Side-chain changes in an antibody Fv designed against the YjbQ RCK domain

The target was the RCK N-terminal domain of YjbQ, a putative Na(+)/H(+) antiporter from Bacillus subtilis.

Target sequence: KKTITFIGANQMTLPVTLELPEEEYDVRVVHVYQENAEEKLSESVFAVETISDYEHETLESLGIFETDILVVATGNEDMNADIALLAKDKGTERVIASVGSPEHEAALKEQGISIFSIL

Starting Fv, with the heavy chain (HC) and light chain (LC) each numbered sequentially: VH: QVQLVQSGAEVKKPGASVKVSCKASGYIIEYFRVNWMRQAPGQGLEWMGWILEFFGIDTYADKFQGRVTFTLDTSISTAYMELSRLRSDDTAVYYCARGPAGSEYPLQLDIWGQGTLVTVSS VL: DVVMTQSPLSLPVTLGQPASISCRSSQSLVNRIGKTQLHWYLQKPGQSPQLLIYELSNRASGVPDRFSGSGSGTDFTLKISRVEAEDVGVYYCMQNLRGRYTFGQGTKLEIK

The two are predicted to dock like this:
Amino acid sequence: KKTITFIGANQMTLPVTLELPEEEYDVRVVHVYQENAEEKLSESVFAVETISDYEHETLESLGIFETDILVVATGNEDMNADIALLAKDKGTERVIASVGSPEHEAALKEQGISIFSIL
Amino acid sequence: QVQLVQSGAEVKKPGASVKVSCKASGYIIEYFRVNWMRQAPGQGLEWMGWILEFFGIDTYADKFQGRVTFTLDTSISTAYMELSRLRSDDTAVYYCARGPAGSEYPLQLDIWGQGTLVTVSS
Amino acid sequence: DVVMTQSPLSLPVTLGQPASISCRSSQSLVNRIGKTQLHWYLQKPGQSPQLLIYELSNRASGVPDRFSGSGSGTDFTLKISRVEAEDVGVYYCMQNLRGRYTFGQGTKLEIK
């Protein structure tokens, strides 16, 4: 099975999980309590793991970067870029991050990180 | 306007491979699922699988696992389906169709290519 | 995988009369957010399939209101209130629950 970890529980991440075959993909979704996400969707319908913060030590201790695919979409673009770069440094094979600024796009693409914007 | 345009008909011998192309216009092909279906003469539609290039993921129907490969060339907005070790019962019209990545847009299989006839005969 | 069973497989209809096509799934098609992942397609002679009804009962853009979809988690019906000559073709139900797709066998509608 291929592992996919989503950082952020929101309209960019949760709907994708609905259409992933469970026989082929192990899905993990993490978020910080009171993140401005679709709260009723994350807590009542989806299996979402609540974590204390998005600090590097926290993410590392939870094994977040030990995944085949990492999708970073916390709703904070600077945080997304920072986490994505750390993930690449930690050896995560495929990293995808939600960023929109030209500065973030350039930095992430240089490191082989895929990017997307919320539409 | 959104459309999918497929490559032309092919005639192949058993044991060969075929690669069908599907070119998208009017949208960014890698952000959405490209589904592949086929239809043998006089028969119904059969799903073969999909590719979602943006996430680097794909899924194949069990029947085709190991014989079919989906790829995508984003520089020319074109998806490909390659079917190997062809048999006479692979004779069919092959279709590509667009689907959502996970949002409610676009709708499931809302735009289809025109179809590509692949004939496998000795 | 989910098995989709259509009936009838052949449906001759008098022009102007109603038509009804049944589709049954081997398991519920309701996803975690309550949306039924059941869609209907029409393949007119010599054409690619086209979307008619999505998520149980919603008509796709441009589809006449004489087409309607209904059903439960495993039993589904497509109805045409008054069949017109342009409705001839093969109708397919399709499910996509959890990212794996299955079509019904198809129902060939003909004017008798």
């Amino acid at each position: 099975k291929k592992t996919i970890t989503f950082i952020g529980a929101n309209q960019m991440t949760l709907p994708v999980t609905l259409e992933l075959p469970e026989e082929e993909y192990d899905v993990r979704v993490v978020h910080v309590y009171q993140e401005n996400a679709e709260e009723k969707l994350s807590e009542s319908v989806f299996a979402v793991e609540t974590i204390s913060d998005y600090e590097h030590e926290t993410l590392e201790s939870l094994g977040i970067f030990e995944t085949d695919i990492l999708v970073v979409a916390t709703g904070n673009e600077d945080m997304n870029a920072d986490i994505a770069l750390l993930a690449k440094d930690k050896g995560t094979e495929r990293v995808i991050a939600s960023v929109g600024s030209p500065e973030h796009e350039a930095a992430l693409k240089e490191q082989g990180i895929s990017i997307f914007s919320i539409l | 306007q959104v459309q999918l345009v497929q490559s032309g008909a092919e005639v192949k011998k058993p044991g060969a491979s075929v690669k069908v192309s599907c070119k998208a216009s009017g949208y960014i092909i890698e952000y959405f699922r490209v589904n592949w279906m086929r239809q043998a003469p006089g028969q119904g539609l059969e799903w073969m699988g999909w590719i979602l290039e943006f996430f680097g993921i794909d899924t194949y129907a069990d029947k085709f696992q190991g014989r079919v490969t989906f790829t995508l060339d984003t520089s020319i907005s074109t998806a490909y389906m390659e079917l190997s070790r062809l048999r006479s019962d692979d004779t069919a019209v092959y279709y590509c169709a667009r689907g959502p990545a996970g949002s409610e847009y676009p709708l499931q299989l809302d735009i289809w290519g025109q179809g590509t006839l692949v004939t496998v005969s000795s | 995988d989910v098995v989709m069973t259509q009936s009838p497989l052949s449906l001759p209809v008098t022009l102007g009369q109603p038509a009804s096509i049944s589709c049954r799934s081997s398991q519920s098609l309701v996803n975690r957010i309550g949306k039924t992942q059941l869609h209907w397609y029409l393949q007119k002679p010599g054409q690619s399939p086209q979307l008619l009804i999505y998520e149980l009962s919603n008509r796709a853009s441009g589809v006449p209101d004489r087409f309607s979809g209904s059903g439960s988690g495993t039993d589904f019906t497509l109805k045409i209130s008054r069949v017109e000559a342009e409705d001839v073709g093969v109708y397919y139900c399709m499910q996509n629950l959890r990212g794996r797709y299955t079509f019904g066998q198809g129902t060939k509608l003909e004017i008798k």

All structures and binding outcomes described here were predicted, and none rested on a measured affinity.

The first candidate, HC R33A with HC Q108T, was predicted to weaken binding greatly relative to the starting design. HC R33 in CDR-H1 had formed a salt bridge with target E19 and a hydrogen bond to its backbone, while HC Q108 in CDR-H3 had hydrogen-bonded to the same glutamate. The shorter side chains probably removed this polar anchor, although the altered Fv could not be placed reliably on the target.

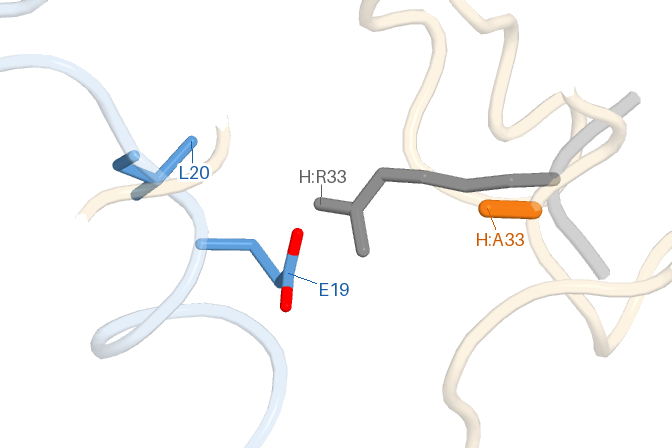
HC R33A beside target E19 and L20, with the old side chain in gray, the new one in orange and target residues in blue. Each close-up shows one of several predicted models, with close polar atoms joined by dashes; the text goes by what most predictions agree on, which may be fewer bonds.

Introducing HC G56W and HC S103L into the starting design left predicted binding about the same. Both positions had only grazed the target. The tryptophan in CDR-H2 now lay against target I69, R94, V95, I96 and S114, and the leucine in CDR-H3 met target M12 and L119. The added contact brought no evident benefit, and neither change was kept.

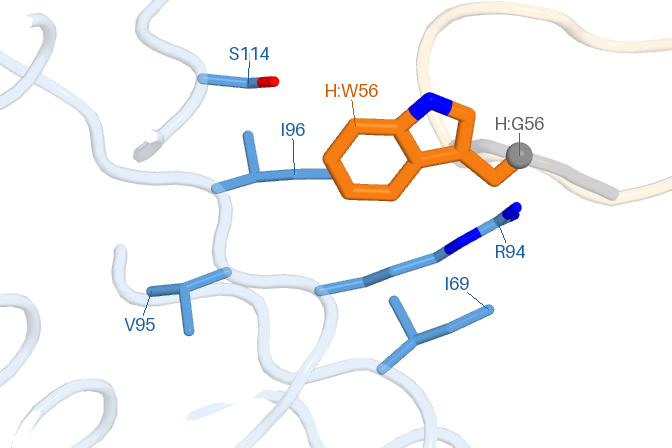
HC G56W with target I69, R94, V95, I96 and S114.

The combination of HC F54L, HC E104S and LC R98G was predicted to strengthen binding and became the best design so far. HC L54 in CDR-H2 retained the backbone hydrogen bond to target R94 and the packing against I96 and F116, giving up I115. LC G98 in CDR-L3 lost the arginine's contact with target E22, and HC position 104 had no stable contact before or after. Leucine may have fitted the hydrophobic strand surface more easily, but its contribution was not isolated.

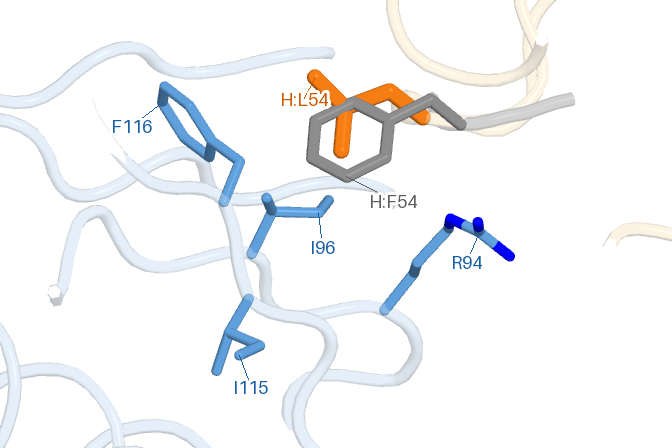
HC F54L with target R94, I96, I115 and F116.

Adding HC R33F, HC G102L and LC K35I was predicted to strengthen binding slightly, and all three were carried forward. HC F33 exchanged the arginine's polar bonds to target E19 for packing against V16 and E19. HC L102 reached target V16 and F116, while LC position 35 remained without a lasting contact. Nonpolar cover over target V16 plausibly compensated for the lost salt bridge.

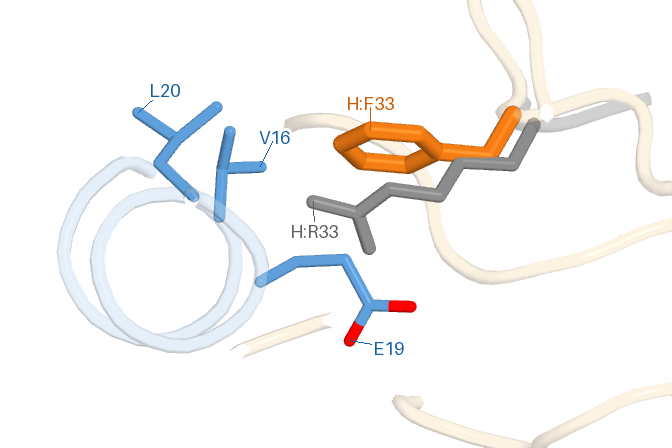
HC R33F near target V16, E19 and L20.

A candidate carrying HC I57L, LC I33L and LC G98R was predicted to weaken binding and was set aside. HC L57 kept target Y25 and added I69, LC L33 kept target L18 but traded V45 for S44, and LC R98 made only glancing contact. Nearby, HC W50 lost target P21, and HC F55 lost target I4 and its backbone hydrogen bond to R94, suggesting that CDR-H2 sat less well.

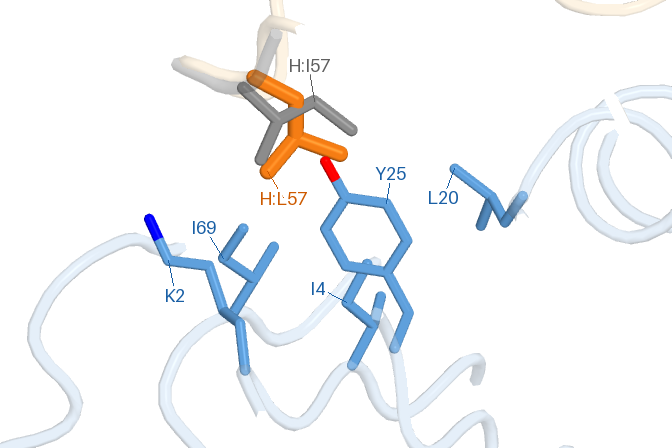
HC I57L among target K2, I4, L20, Y25 and I69.

Pairing HC D58E with LC G98R made little difference to predicted binding, and the pair was not retained. HC position 58 hydrogen-bonded to target Y25 through its backbone, so the longer side chain could preserve the bond. LC R98, like the glycine before it, merely brushed target residues L18 to P21.

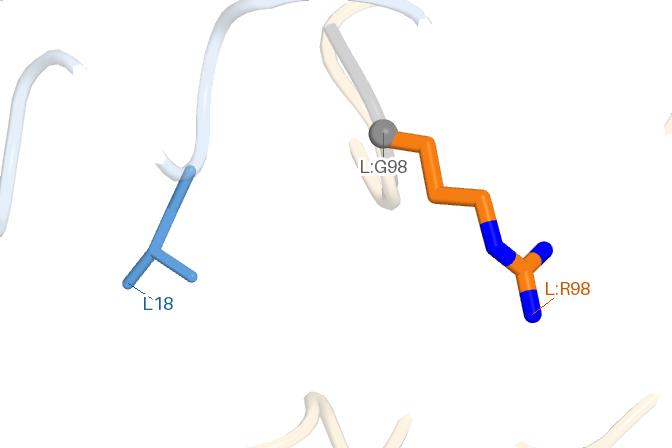
LC G98R beside target L18.

HC F32H and HC S103G together were predicted to strengthen binding, giving a new best design so far. Neither residue at HC position 32 held a stable contact. HC G103 gave up the serine's packing against target I118 and only skimmed Q11 and M12. Elsewhere, LC I33 gained target F46 and HC F55 lost target I4. These contacts did not explain the gain, though glycine may have eased the conformation of CDR-H3.

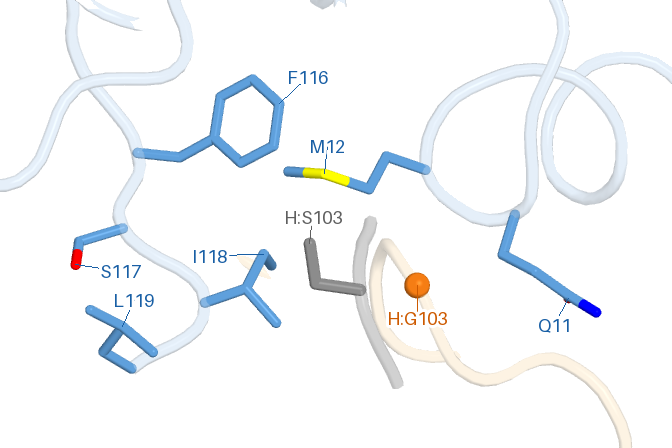
HC S103G with target Q11, M12 and F116 to L119.

With HC F33Y, HC G103S and LC G98R, binding was predicted to weaken sharply, and the candidate was discarded. Yet each change added polar contact: HC Y33 hydrogen-bonded to the backbone of target V16, HC S103 bonded to the backbones of target M12 and S117, and LC R98 formed a salt bridge with target E23. Meanwhile LC R32 and LC I33 left target L18, and HC Y105 left target P15. The new bonds may not have repaid the lost packing and the cost of desolvating polar groups.

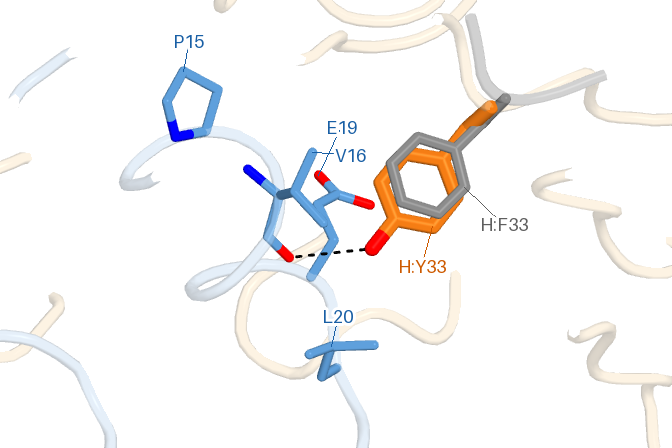
HC F33Y near target P15, V16, E19 and L20.

Predicted binding was essentially unchanged by HC H32Y, HC F33R and LC G98R, which were not adopted. HC R33 recovered its salt bridge and hydrogen bond with target E19, LC R98 made a backbone bond to target L18 and touched E22, and HC Y32 found no stable partner. Hydrophobic losses, including HC F55 from target I96 and HC L102 from target V16, may have offset these gains.

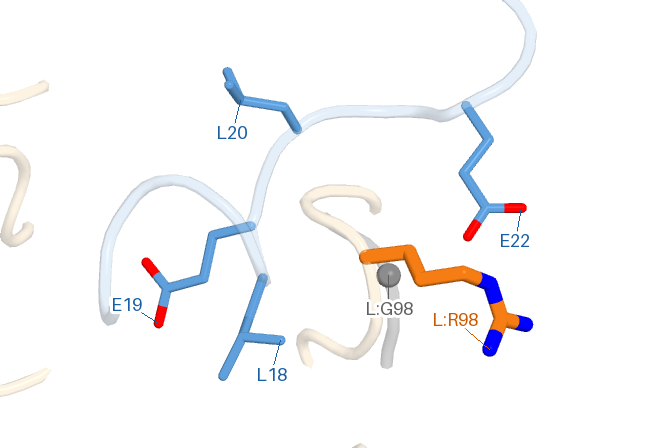
LC G98R with target L18, E19, L20 and E22.

HC F33R with LC G98I was predicted neither to strengthen nor to weaken binding appreciably, so the best design so far stood. The arginine again paired with target E19 while HC L102 lost target V16, and LC I98 engaged no more than glycine had. Arginine and phenylalanine thus appeared to be comparable solutions at HC position 33, one using charge and the other packing.

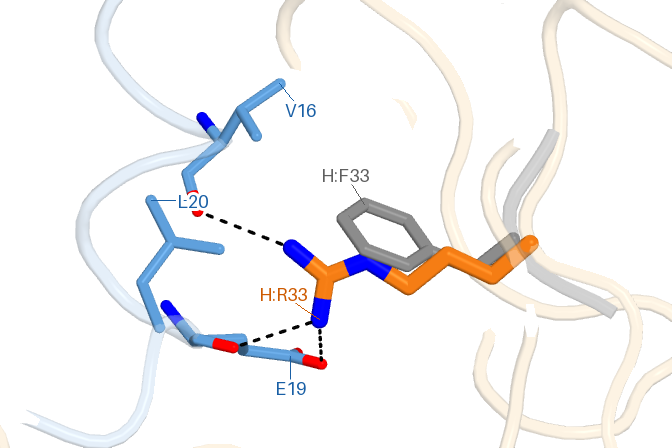
HC F33R near target V16, E19 and L20.

The changes HC L54Y, HC Q108K and LC I33V were predicted to weaken binding and were dropped. HC Y54 kept the leucine's contacts, added target I115 and hydrogen-bonded to the backbones of I115 and F116. However, HC K108 formed no salt bridge with target E19, which the glutamine had grazed, and the shorter LC V33 in CDR-L1 lost target L18. Either that loss or the bulkier, more polar ring at HC position 54 could have been responsible.

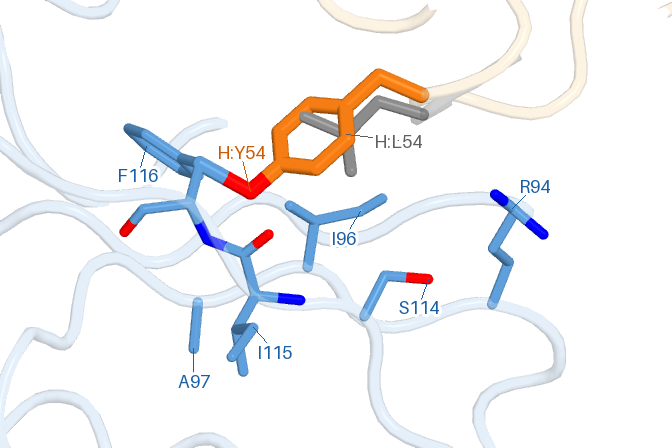
HC L54Y with target R94, I96, A97 and S114 to F116.

Combining HC L54K with LC G98R weakened predicted binding, and neither was kept. The lysine still touched target F116 and bonded to the backbone of I115, but lacked the leucine's hold on R94 and I96. LC R98 remained peripheral, and HC F33 and HC L102 both lost target V16. Since LC G98R had been tolerated in other combinations, placing a charge on the hydrophobic strand surface was the likelier cause.

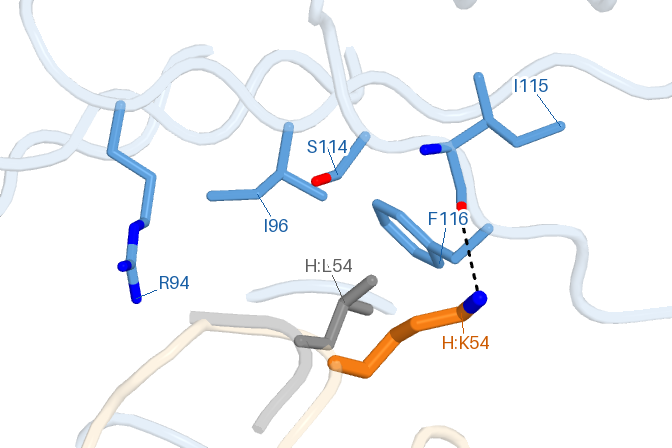
HC L54K with target R94, I96 and S114 to F116.

The next candidate, HC F55I with LC R32V and LC G99N, was predicted to weaken binding and was rejected. HC F55 had spanned target F6, V16, V71 and I96, whereas isoleucine reached only I96. LC V32 kept target V45 but lost L18 and F46. A new hydrogen bond from LC N99 to the backbone of target E19 apparently could not make up for shortening two large side chains.

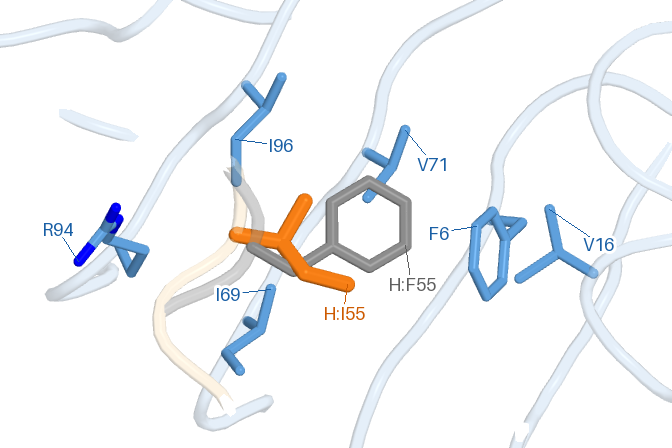
HC F55I among target F6, V16, I69, V71, R94 and I96.

HC Y31D, HC I57L and HC D58T left predicted binding roughly level and were not carried forward. HC D31 lost the tyrosine's packing against target F116 and its bond to the S117 backbone. HC L57 exchanged target I4 for I69, and HC T58 preserved the backbone bond to target Y25. HC Y31 therefore seemed dispensable, although new contacts from HC F55 to target I4 and I69 may have masked a cost.

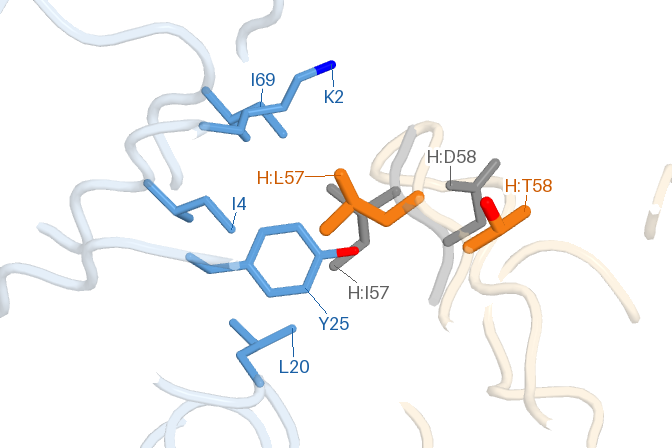
HC I57L and HC D58T with target K2, I4, L20, Y25 and I69.

For HC Y31G, HC T59E and HC P100Y, the prediction was of little change in binding, and the best design so far was retained. The contacts of HC Y31 disappeared, while HC Y100 settled against target E19, which proline had only skimmed. HC E59 gained packing with target P21 and Y25 and a hydrogen bond to the latter, but replaced the threonine's bond to E24 with a close approach of like charges. Gains and penalties probably cancelled.

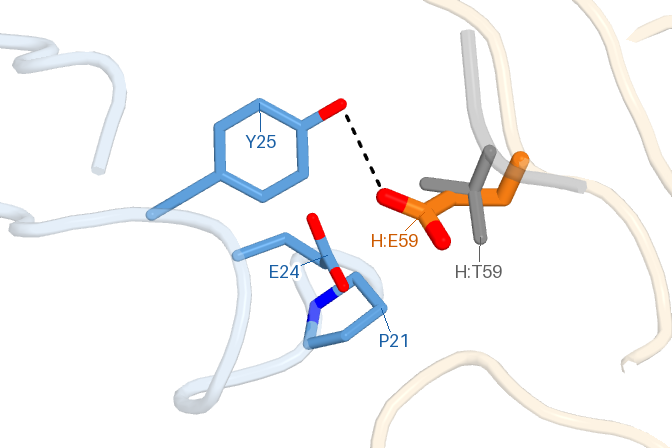
HC T59E beside target P21, E24 and Y25.

Binding was predicted to weaken with HC Y105V and LC N96Y, which were set aside. The valine lost the tyrosine's contact with target P15. LC Y96, unlike the marginal asparagine, hydrogen-bonded to target E19 and the L18 backbone. At the same time HC F33 and HC L102 lost target V16 and LC R32 lost target L18, as though the new ring had displaced its neighbours from the helix.

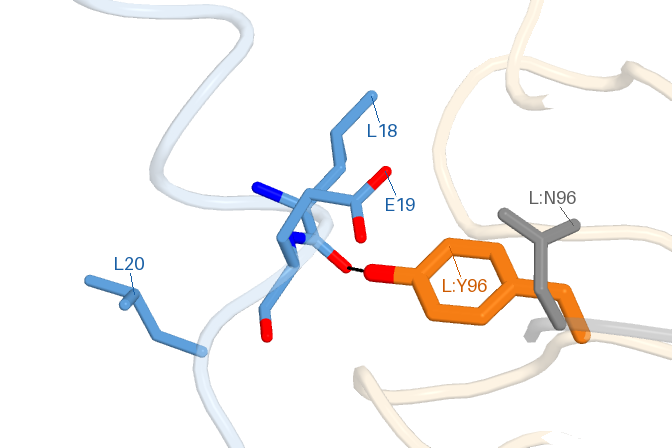
LC N96Y near target L18, E19 and L20.

Together, HC Y31D, HC F33A and HC Q108T were predicted to weaken binding and went no further. None of the new residues held a stable contact, whereas the two aromatics had engaged target F116, S117, V16 and E19. Because HC Y31D had been tolerated earlier, the loss more likely arose at HC positions 33 and 108, as in the first candidate.

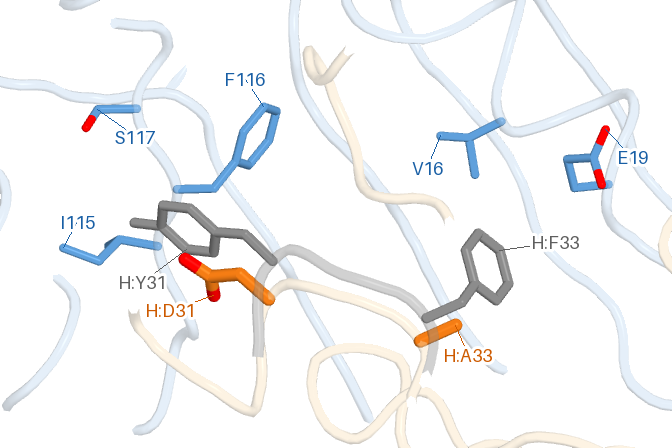
HC Y31D and HC F33A with target V16, E19 and I115 to S117.

A candidate with HC F33N, HC E53D and HC G56V was predicted to weaken binding greatly and was discarded. HC N33 lost target V16 and scarcely reached E19. HC V56 pressed against target R94, which glycine had only grazed, while the backbone bonds to that arginine from HC positions 53 and 54 vanished. Disturbing both the helix contact and the strand contact could account for the size of the effect.

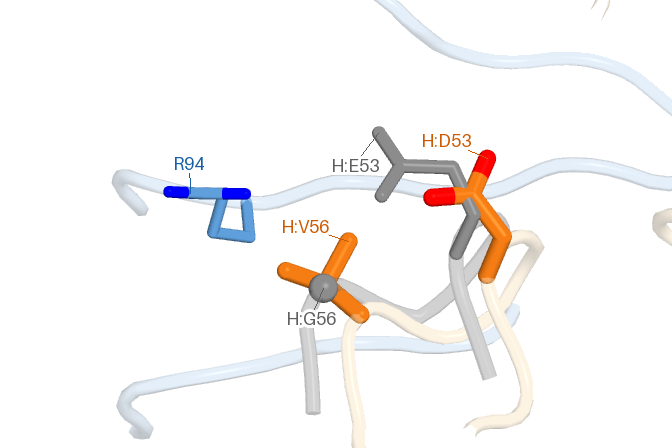
HC G56V and HC E53D beside target R94.

HC E53D, HC D58Y and LC N96Y produced a large predicted weakening of binding and were not kept. HC D53 and HC Y58 preserved the backbone bonds to target R94 and Y25, respectively. LC Y96 again engaged target L18 and E19, and again HC F33 and HC L102 lost target V16 and LC R32 lost target L18. This repetition suggested crowding by the tyrosine, although HC E53D, present in two severely weakened candidates, could not be cleared.

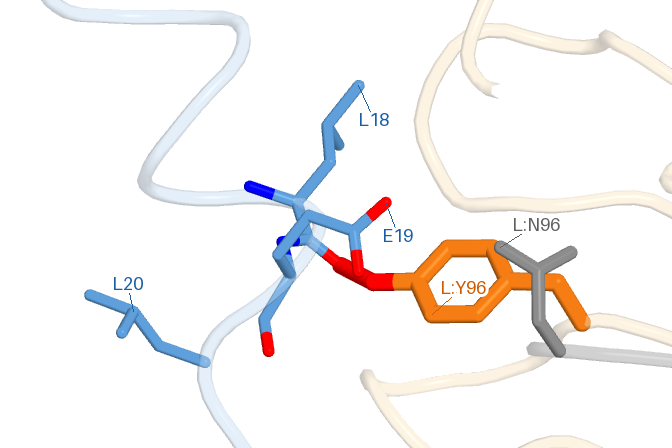
LC N96Y with target L18, E19 and L20.

The best design overall was the seventh candidate, which carried HC F32H, R33F, F54L, G102L, S103G and E104S, together with LC K35I and R98G. It was predicted to bind far more strongly than the starting design, and its interface was modelled with confidence.

Final sequence: VH: QVQLVQSGAEVKKPGASVKVSCKASGYIIEYHFVNWMRQAPGQGLEWMGWILELFGIDTYADKFQGRVTFTLDTSISTAYMELSRLRSDDTAVYYCARGPALGSYPLQLDIWGQGTLVTVSS VL: DVVMTQSPLSLPVTLGQPASISCRSSQSLVNRIGITQLHWYLQKPGQSPQLLIYELSNRASGVPDRFSGSGSGTDFTLKISRVEAEDVGVYYCMQNLGGRYTFGQGTKLEIK

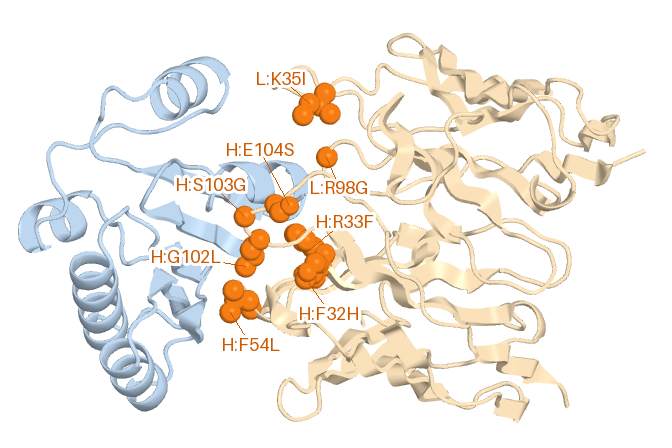
The whole final complex, with the target in pale blue, the binder in pale orange and side chains that differ from the start as orange spheres.

Because every candidate combined changes, preferences at single positions remained inferences. On the target's strands, the predictions favored a hydrophobic CDR-H2: leucine at HC position 54 against target I96 and F116, phenylalanine at HC position 55 reaching from target F6, V71 and I96 to the helical V16, and an aliphatic residue at HC position 57 against target Y25. Backbone bonds from HC E53, L54 and D58 to target R94 and Y25 held this loop, and HC position 58 also accepted glutamate or threonine.

Around the target's helices, the predictions favored phenylalanine or arginine at HC position 33 facing target E19, with HC L102 on target V16 and HC Y105 on target P15. LC R32 and LC I33 supplied the reach to cover target L18 and F46, and LC R100 supplied a positive charge for target E24. Candidates fared worse with alanine, asparagine or tyrosine at HC position 33, aspartate at HC position 53, lysine or tyrosine at HC position 54, smaller residues at HC positions 55 or 105, or tyrosine at LC position 96. Overall, the predictions favored preserving hydrophobic packing over adding hydrogen bonds at its expense.